# Side-chain replacements in a nanobody directed at a bacterial acylphosphatase

A lone tyrosine is the only aromatic residue in the site examined here on a bacterial acylphosphatase. It lies beside a strand rich in glutamate and aspartate, and one face of a helix completes the surface.

Target sequence: MILKLKVYGRVQGVGYRYFIKNIALKLNISGYVKNLPDGSVEILAKSDEKNLSSFKAFVIKGNGFSRVEDIEEKILDKLENNINEFVVKY

Starting nanobody sequence: EVQLVESGGGLVQAGGSLRLSCAASGFSVFAANMGWYRQAPGKQRVVVASISLDGSTNYANSVKGRFTISRDNAKNTVYLQMNSLKPEDTAVYYCARIRIYGGTQYPSWGQGTQVTVSS

Co-folded model of the target and the binder:
């Protein structure tokens, strides 16, 4: 299962991308996290449905310095590229 | 496509109870900010209850202690339990998905369900 999330709120400049990477590694999630020019964060996450459900809960909760106001969620059928790790994109 | 379908409205005597349901499609209610708004005749549409992404709830002062908002993930449905109803609760009730950008709320409503509370 592949999710693409766009996360809105106080989510840049607060260590959020590193928080997301750490959670993704613990849950065996493949994909990426990156800041977008509009101040939001984009996340691509590939894993099974159970792990992705747990991952979303952490994405919404954030770390102690972030504040997630809203998210957009899109389910993708497949990736253009094979991804077997989770990286922070710049 | 995003759809919200409200149900459960009707005529009820003062002091009675109703449970409104909002069946959502095209998105997960657990991945959205959701709310119930109401509009009495000749008045503005105002929020009465909301539930945030993280499950935290907020209520208008006029309904605190009487109304409860909740979500059911399996049915992708939001509920409004309305107890101790008063004639001033008479309104069309709208389920809403609330988008938030830069702290500003942007609600989108369903078609609404009429609640009429008689004395």
């Amino acid at each position: 299962m592949i999710l693409k999330l766009k996360v809105y709120g106080r989510v840049q400049g607060v260590g959020y991308r590193y928080f997301i990477k750490n959670i993704a590694l613990k849950l065996n999630i493949s994909g990426y996290v990156k800041n977008l020019p509009d101040g939001s964060v984009e996340i691509l996450a590939k894993s099974d449905e159970k792990n992705l459900s747990s991952f979303k809960a952490f994405v919404i909760k954030g770390n102690g310095f972030s504040r997630v106001e809203d998210i957009e969620e899109k389910i993708l059928d497949k990736l253009e590229n094979n991804i077997n790790e989770f990286v922070v994109k710049y | 496509e995003v759809q919200l379908v409200e149900s459960g409205g009707g005529l009820v005597q003062a002091g009675g109870s109703l449970r409104l349901s909002c069946a959502a499609s095209g998105f997960s209610v657990f991945a959205a900010n959701m709310g119930w708004y109401r509009q009495a005749p000749g008045k503005q549409r105002v929020v009465v209850a909301s539930i945030s992404l993280d499950g935290s709830t907020n209520y208008a002062n006029s309904v605190k202690g009487r109304f409860t908002i909740s979500r059911d993930n399996a049915k992708n449905t939001v509920y409004l339990q309305m107890n101790s109803l008063k004639p001033e609760d008479t309104a069309v009730y709208y389920c809403a998905r609330i988008r938030i950008y830069g702290g500003t709320q942007y609600p989108s409503w369903g078609q609404g369900t009429q609640v009429t509370v008689s004395s």

All structures and binding outcomes described here were predicted by computation, and none was measured experimentally.

In the starting model, the binder's A31 (CDR1) rested on target I71, N33 (CDR1) hydrogen-bonded to the backbone of target E69, and L53 (CDR2) lay against target D70. From CDR3, R99, I100 and Y101 together covered target Y8, E69, D70 and E72. Each mutant was made from, and compared with, the best design up to that point, called the working design.

## Q105Y

The Q105Y mutant's predicted engagement with the target fell sharply. Q105, in CDR3, had made no stable contact with the target, and with tyrosine there the binder could not be placed reliably. The contacts did not explain so large an effect.

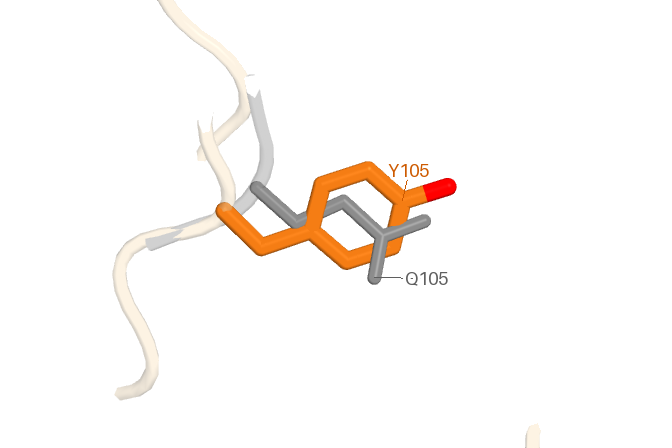
The Q105Y replacement, with the old side chain in gray and the new in orange; target residues, blue in the close-ups, are too distant to appear here. Here and below, any dashes link polar atoms that lie close in one sampled model; the text goes by what most predictions agree on, which may be fewer bonds.

## Y101R

After Y101R, the predicted affinity was far higher, and this mutant became the working design. The CDR3 tyrosine had lain against target Y8 and hydrogen-bonded to target E72. Arginine kept the packing, added a hydrogen bond to Y8, and formed salt bridges with target D70 and E72. Its positive guanidinium group probably suited these carboxylates better than a neutral phenol did. Nearby, the backbone of binder G102 gained a hydrogen bond to target E69, while binder R99 gave up its contacts with D70 and its packing against E72.

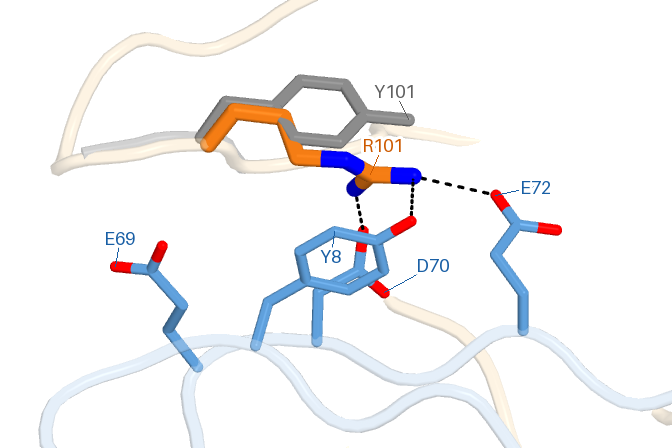
Y101R with target residues Y8, E69, D70 and E72.

## R101K

For R101K, computed binding deteriorated greatly relative to the working design. Lysine only grazed target E69 and reproduced none of arginine's contacts with Y8, D70 and E72, although binder R99 recovered some of its earlier interactions. Positive charge alone was apparently insufficient, perhaps because lysine lacks arginine's reach and its broad, flat array of hydrogen-bond donors.

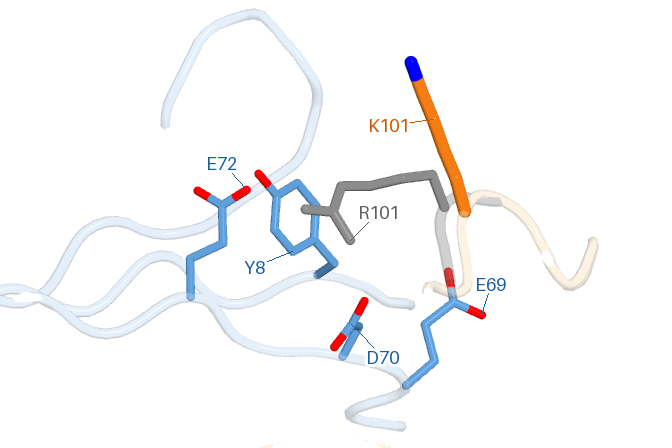
R101K with target residues Y8, E69, D70 and E72.

## N33Y

N33Y was predicted to be a much worse binder. The CDR1 asparagine had hydrogen-bonded to the backbone of target E69, whereas the tyrosine mutant settled into no dependable arrangement on the target. A position so close to the target's main chain may have had no room for a large ring.

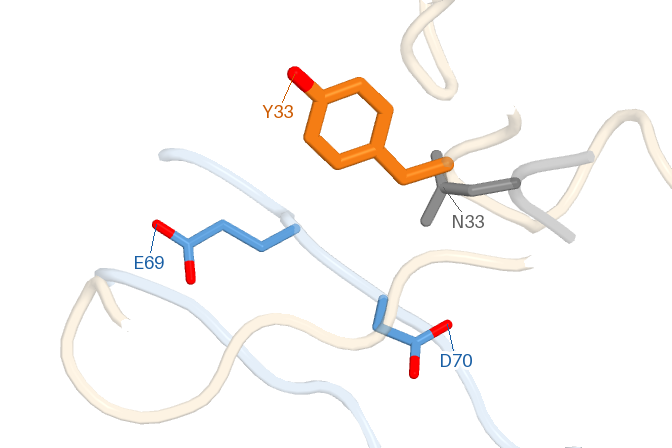
N33Y beside target E69 and D70.

## F30Q/A31V

With F30Q/A31V in place, the binder outperformed the working design in the predictions, and both CDR1 replacements were carried forward. F30 had only brushed target I60, but glutamine hydrogen-bonded to the side chain and backbone of target S53 and lay against K56 on the same helix. V31 retained alanine's contact with target I71 and also reached K56 and E73. Elsewhere, binder L53 met target V68, and binder R97 bonded to the backbone of I71. Both a polar partner for the helix and fuller packing could have helped, but this mutant did not separate them.

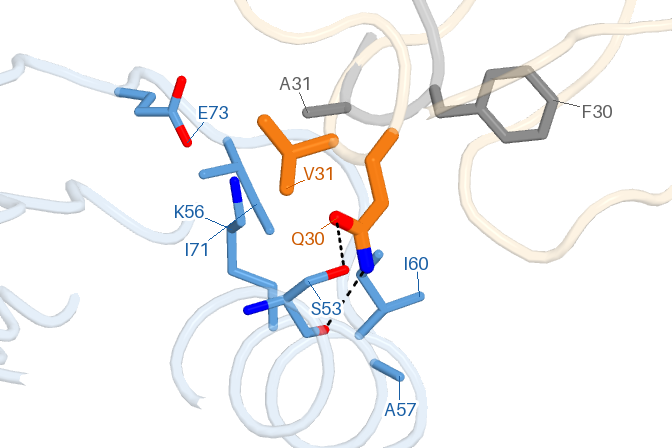
F30Q/A31V among target S53, K56, A57, I60, I71 and E73.

## R101Q

When it carried R101Q, the binder was expected to underperform the working design. Arginine's packing against target Y8 and its salt bridges with D70 and E72 disappeared, and the shorter, neutral glutamine found no lasting partner. Binder R99 engaged D70 instead, but binder R97 lost its bonds to target I71 and E72, as did binder G102 to target E69. This suggested that R101 also helped to position the surrounding loop.

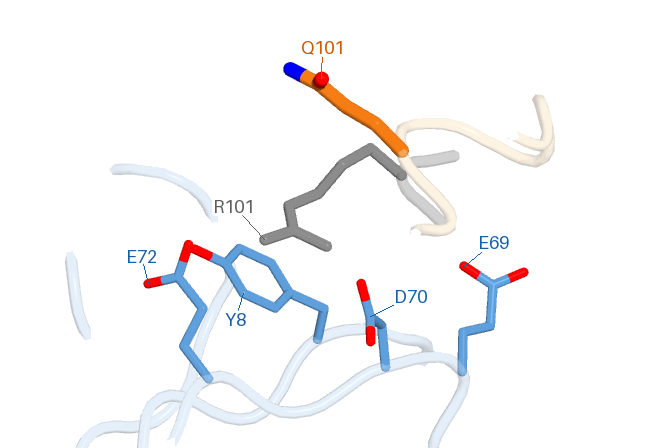
R101Q with target residues Y8, E69, D70 and E72.

## S28R/R97N

The S28R/R97N mutant's modelled engagement with the target weakened severely. In CDR1, S28 had made a backbone hydrogen bond to target E73, against which arginine merely packed. In CDR3, asparagine preserved neither R97's salt bridge with target E72 nor its hydrogen bond to the I71 backbone. Removing a long cation from the acidic strand was a plausible cost, although neither replacement was examined alone.

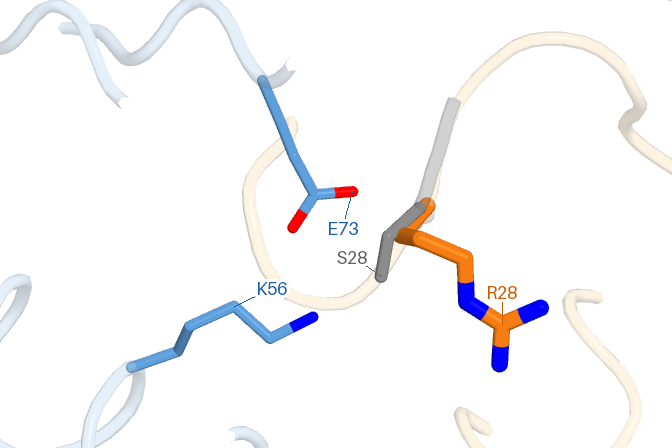
S28R near target K56 and E73.

## R101K

After R101K, now made in the design containing Q30 and V31, the predicted affinity was lower. Lysine held no persistent contact where arginine had engaged target Y8, D70 and E72. As with glutamine, binder R97 and G102 lost their bonds to the strand while R99 took up D70. The resemblance again pointed to a need for arginine's shape as well as its charge.

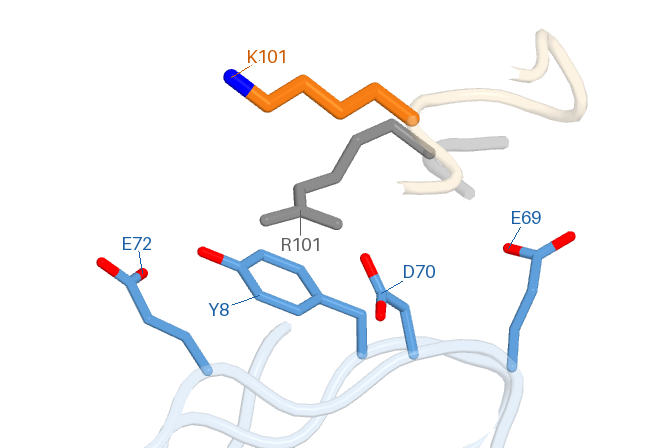
R101K alongside target Y8, E69, D70 and E72.

## S52L

For S52L, computed binding remained about the same as that of the working design, and serine was retained. Neither residue at this CDR2 position touched the target consistently, which may explain why a small polar side chain and a larger hydrophobic one fared alike.

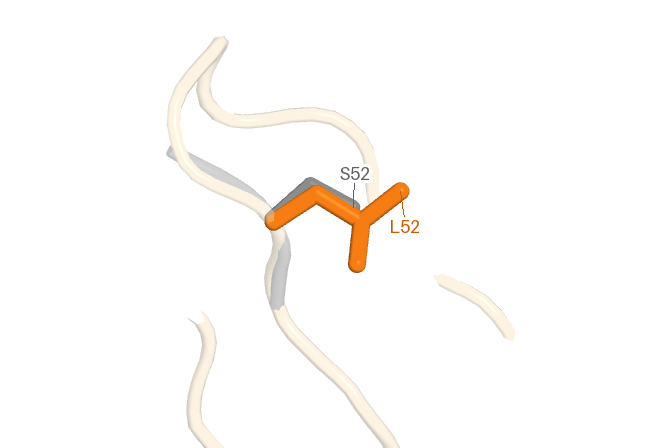
S52L, with no target residue near enough to be drawn.

## V31L/N33S

V31L/N33S was predicted to be a worse binder. Leucine kept valine's contacts with target K56, I71 and E73 and added I60, but serine, presumably too short, lost asparagine's bond to the target's E69 backbone. Binder S28 gained a hydrogen bond to K56, while binder Q30 lost its bond to the side chain of target S53. The decline could have come from either replacement or from both.

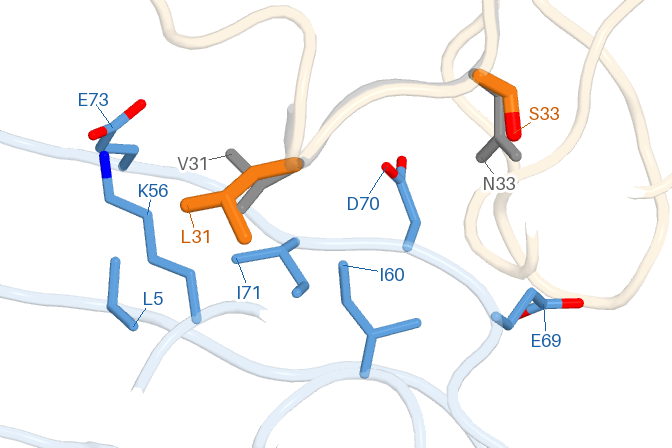
V31L/N33S among target L5, K56, I60, E69, D70, I71 and E73.

## G103D

With G103D in place, the binder fell short of the working design in predicted affinity. The CDR3 glycine had made a backbone hydrogen bond to target E69, and aspartate made no stable contact. Binder I100 and G102 also lost their contacts with E69. Repulsion between carboxylates, or the loss of glycine's backbone freedom, may have moved the loop away.

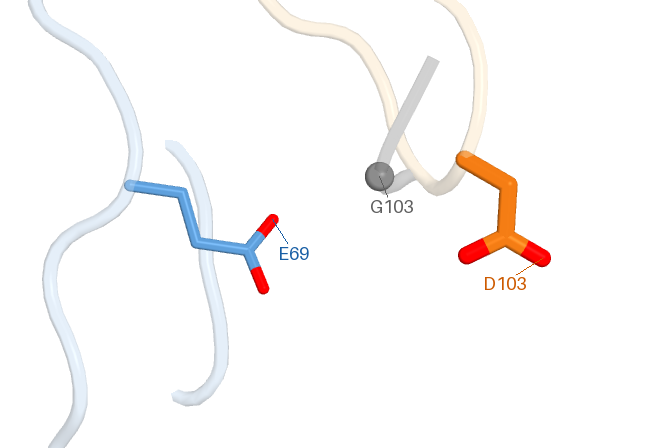
G103D next to target E69.

## Q30I

When it carried Q30I, the binder was expected to bind less well than the working design. Isoleucine could not reproduce glutamine's hydrogen bonds to target S53, left K56, and only skimmed I60, much as phenylalanine had. Binder V31 also lost its packing against target I71. This single replacement supported a contribution from glutamine itself, probably through its amide.

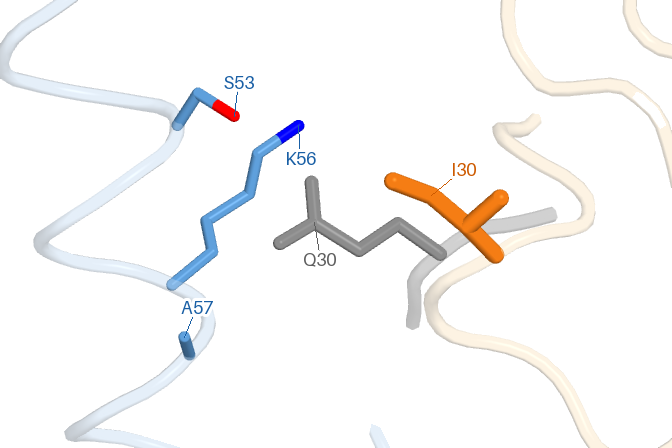
Q30I with target S53, K56 and A57.

## V31Y/N33H

The V31Y/N33H mutant's predicted engagement with the target dropped steeply. Histidine preserved asparagine's bond to the backbone of target E69. Tyrosine kept valine's packing against target K56 and I71, exchanged E73 for I60, and hydrogen-bonded to S53, while binder Q30 lost its hold on S53 and K56. The ring seemed to have displaced its neighbour, although a cost from histidine could not be excluded.

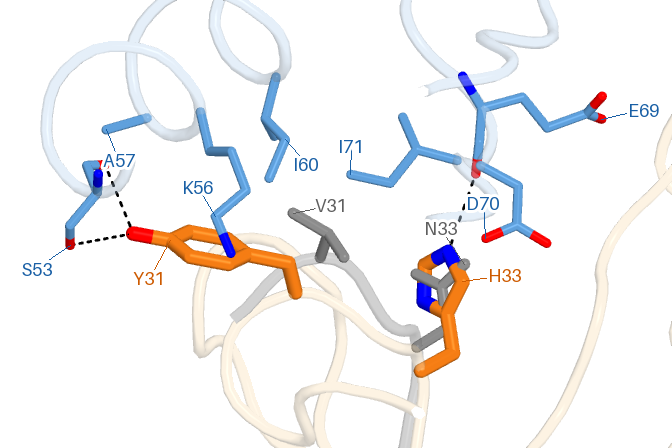
V31Y/N33H among target S53, K56, A57, I60, E69, D70 and I71.

## R99L/G102Q

After R99L/G102Q, both in CDR3, the computed affinity was lower. R99's salt bridge with target E72 gave way to a glancing contact between leucine and target D70, and binder R97 lost its bonds to I71 and E72. Position 102 kept its backbone hydrogen bond to target E69. The contacts suggested lost charge pairing as the cause, but the two replacements were not separated.

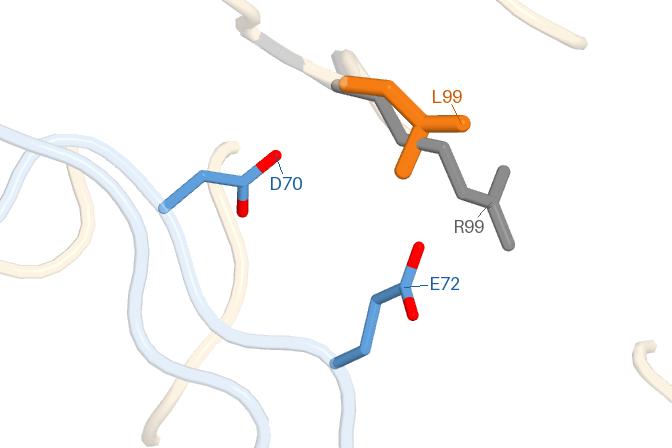
R99L near target D70 and E72.

## V29F

For V29F, predicted binding improved, and the mutant became the working design. Neither valine nor phenylalanine at this CDR1 position made a sustained contact with the target. Nevertheless, binder S28 gained packing against target E73, and binder N33 gained a hydrogen bond to target D70. Binder V31, L53 and R97 lost contacts with target E73, V68 and I71, respectively. The ring may have acted indirectly by reseating the loop, though these mixed changes did not clearly explain the gain.

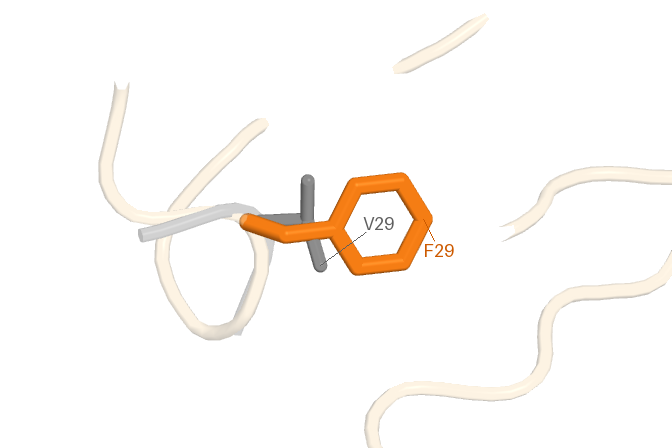
V29F, with no target residue close enough to be shown.

## V31Y

V31Y was predicted to be a far worse binder. Where valine had touched target I71, tyrosine spread across L5, K56, I60, I71 and E73 and hydrogen-bonded to E73. Binder Q30 was again stripped of its contacts with target S53 and K56. Tyrosine was thus unfavourable even without N33H, probably because its wider footprint came at the glutamine's expense.

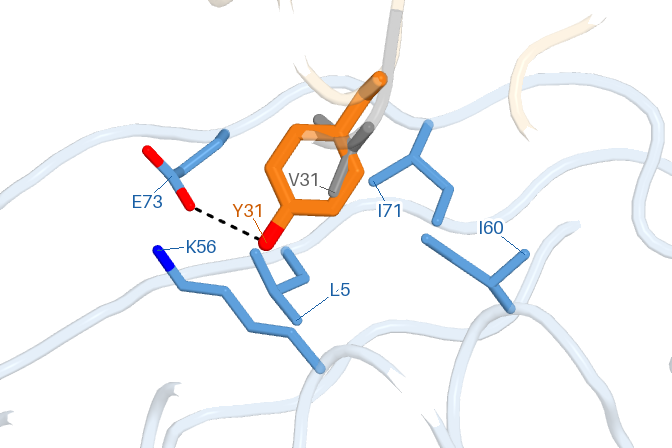
V31Y among target L5, K56, I60, I71 and E73.

## I100V

With I100V in place, the binder roughly matched the working design in predicted affinity, and isoleucine was kept. Both CDR3 residues lay against target E69 and made a backbone hydrogen bond to target D70. Isoleucine's extra carbon appeared unnecessary for either interaction.

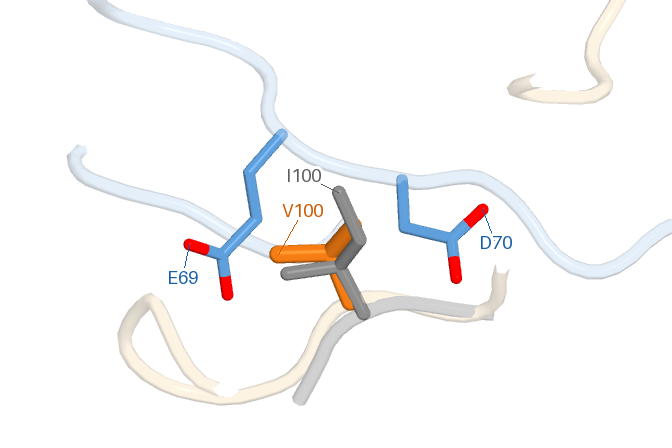
I100V beside target E69 and D70.

## N33Q

When it carried N33Q, the binder was expected to fall far behind the working design. Asparagine had hydrogen-bonded to target D70 and the E69 backbone, whereas glutamine made only marginal contact with E69. Binder G102 lost its bond to E69 as well. Because both side chains end in an amide, the added methylene probably put that group out of register.

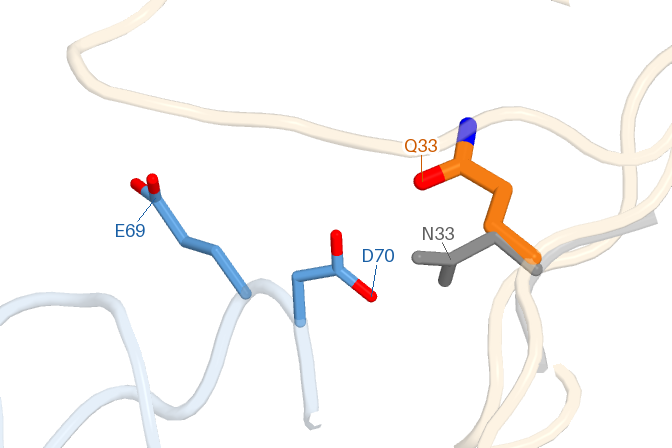
N33Q beside target E69 and D70.

## V31I

The V31I mutant's modelled engagement with the target weakened. Isoleucine rested on target I71 just as valine had, but binder N33 lost its hydrogen bond to target D70. Even this small increase in bulk may have shifted CDR1, consistent with the poorer predictions for mutants containing leucine or tyrosine here.

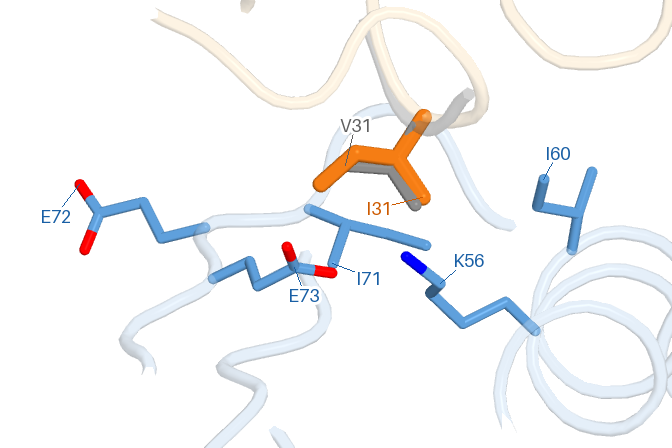
V31I among target K56, I60, I71, E72 and E73.

## The resulting design and the target's preferences

The best design overall carried V29F/F30Q/A31V/Y101R. It was predicted to bind far better than the starting nanobody, and its interface was modelled with confidence.

Final sequence: EVQLVESGGGLVQAGGSLRLSCAASGFSFQVANMGWYRQAPGKQRVVVASISLDGSTNYANSVKGRFTISRDNAKNTVYLQMNSLKPEDTAVYYCARIRIRGGTQYPSWGQGTQVTVSS

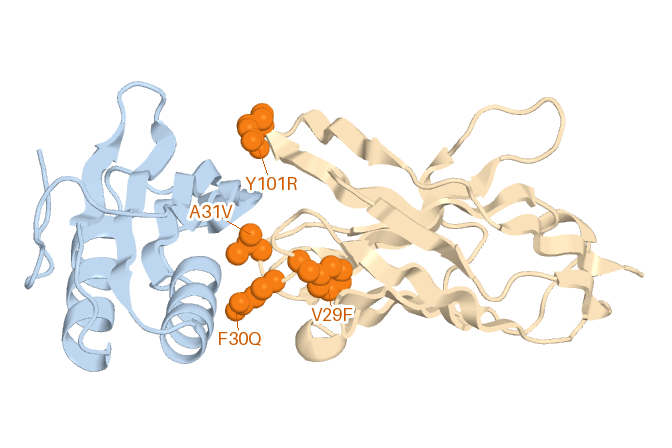
The final complex, with the target in pale blue, the binder in pale orange, and side chains that differ from the start as orange spheres.

The predictions favoured a binder that met the target's acidic strand with arginines and backbone hydrogen bonds. The clearest preference was for arginine at binder position 101, against target Y8, D70 and E72, where tyrosine, lysine and glutamine all fared worse. Keeping R97 and R99 was also favoured, as was S28 against target E73, although that evidence came from paired replacements. Binder positions 100, 102 and 103 held the strand through their backbones, with isoleucine or valine serving at 100 and glycine preferred to aspartate at 103. In CDR2, L53 supplied packing against target I60, D70 and I71 but was never varied.

In CDR1, the predictions favoured a close fit: glutamine at 30 for target S53 and K56, a compact valine at 31 over I71, asparagine at 33 for E69 and D70, and phenylalanine at 29 without direct contact. They argued against side chains larger than valine at 31, longer or bulkier ones at 33, hydrophobic ones at 30, an acidic residue facing target E69, and tyrosine at 105.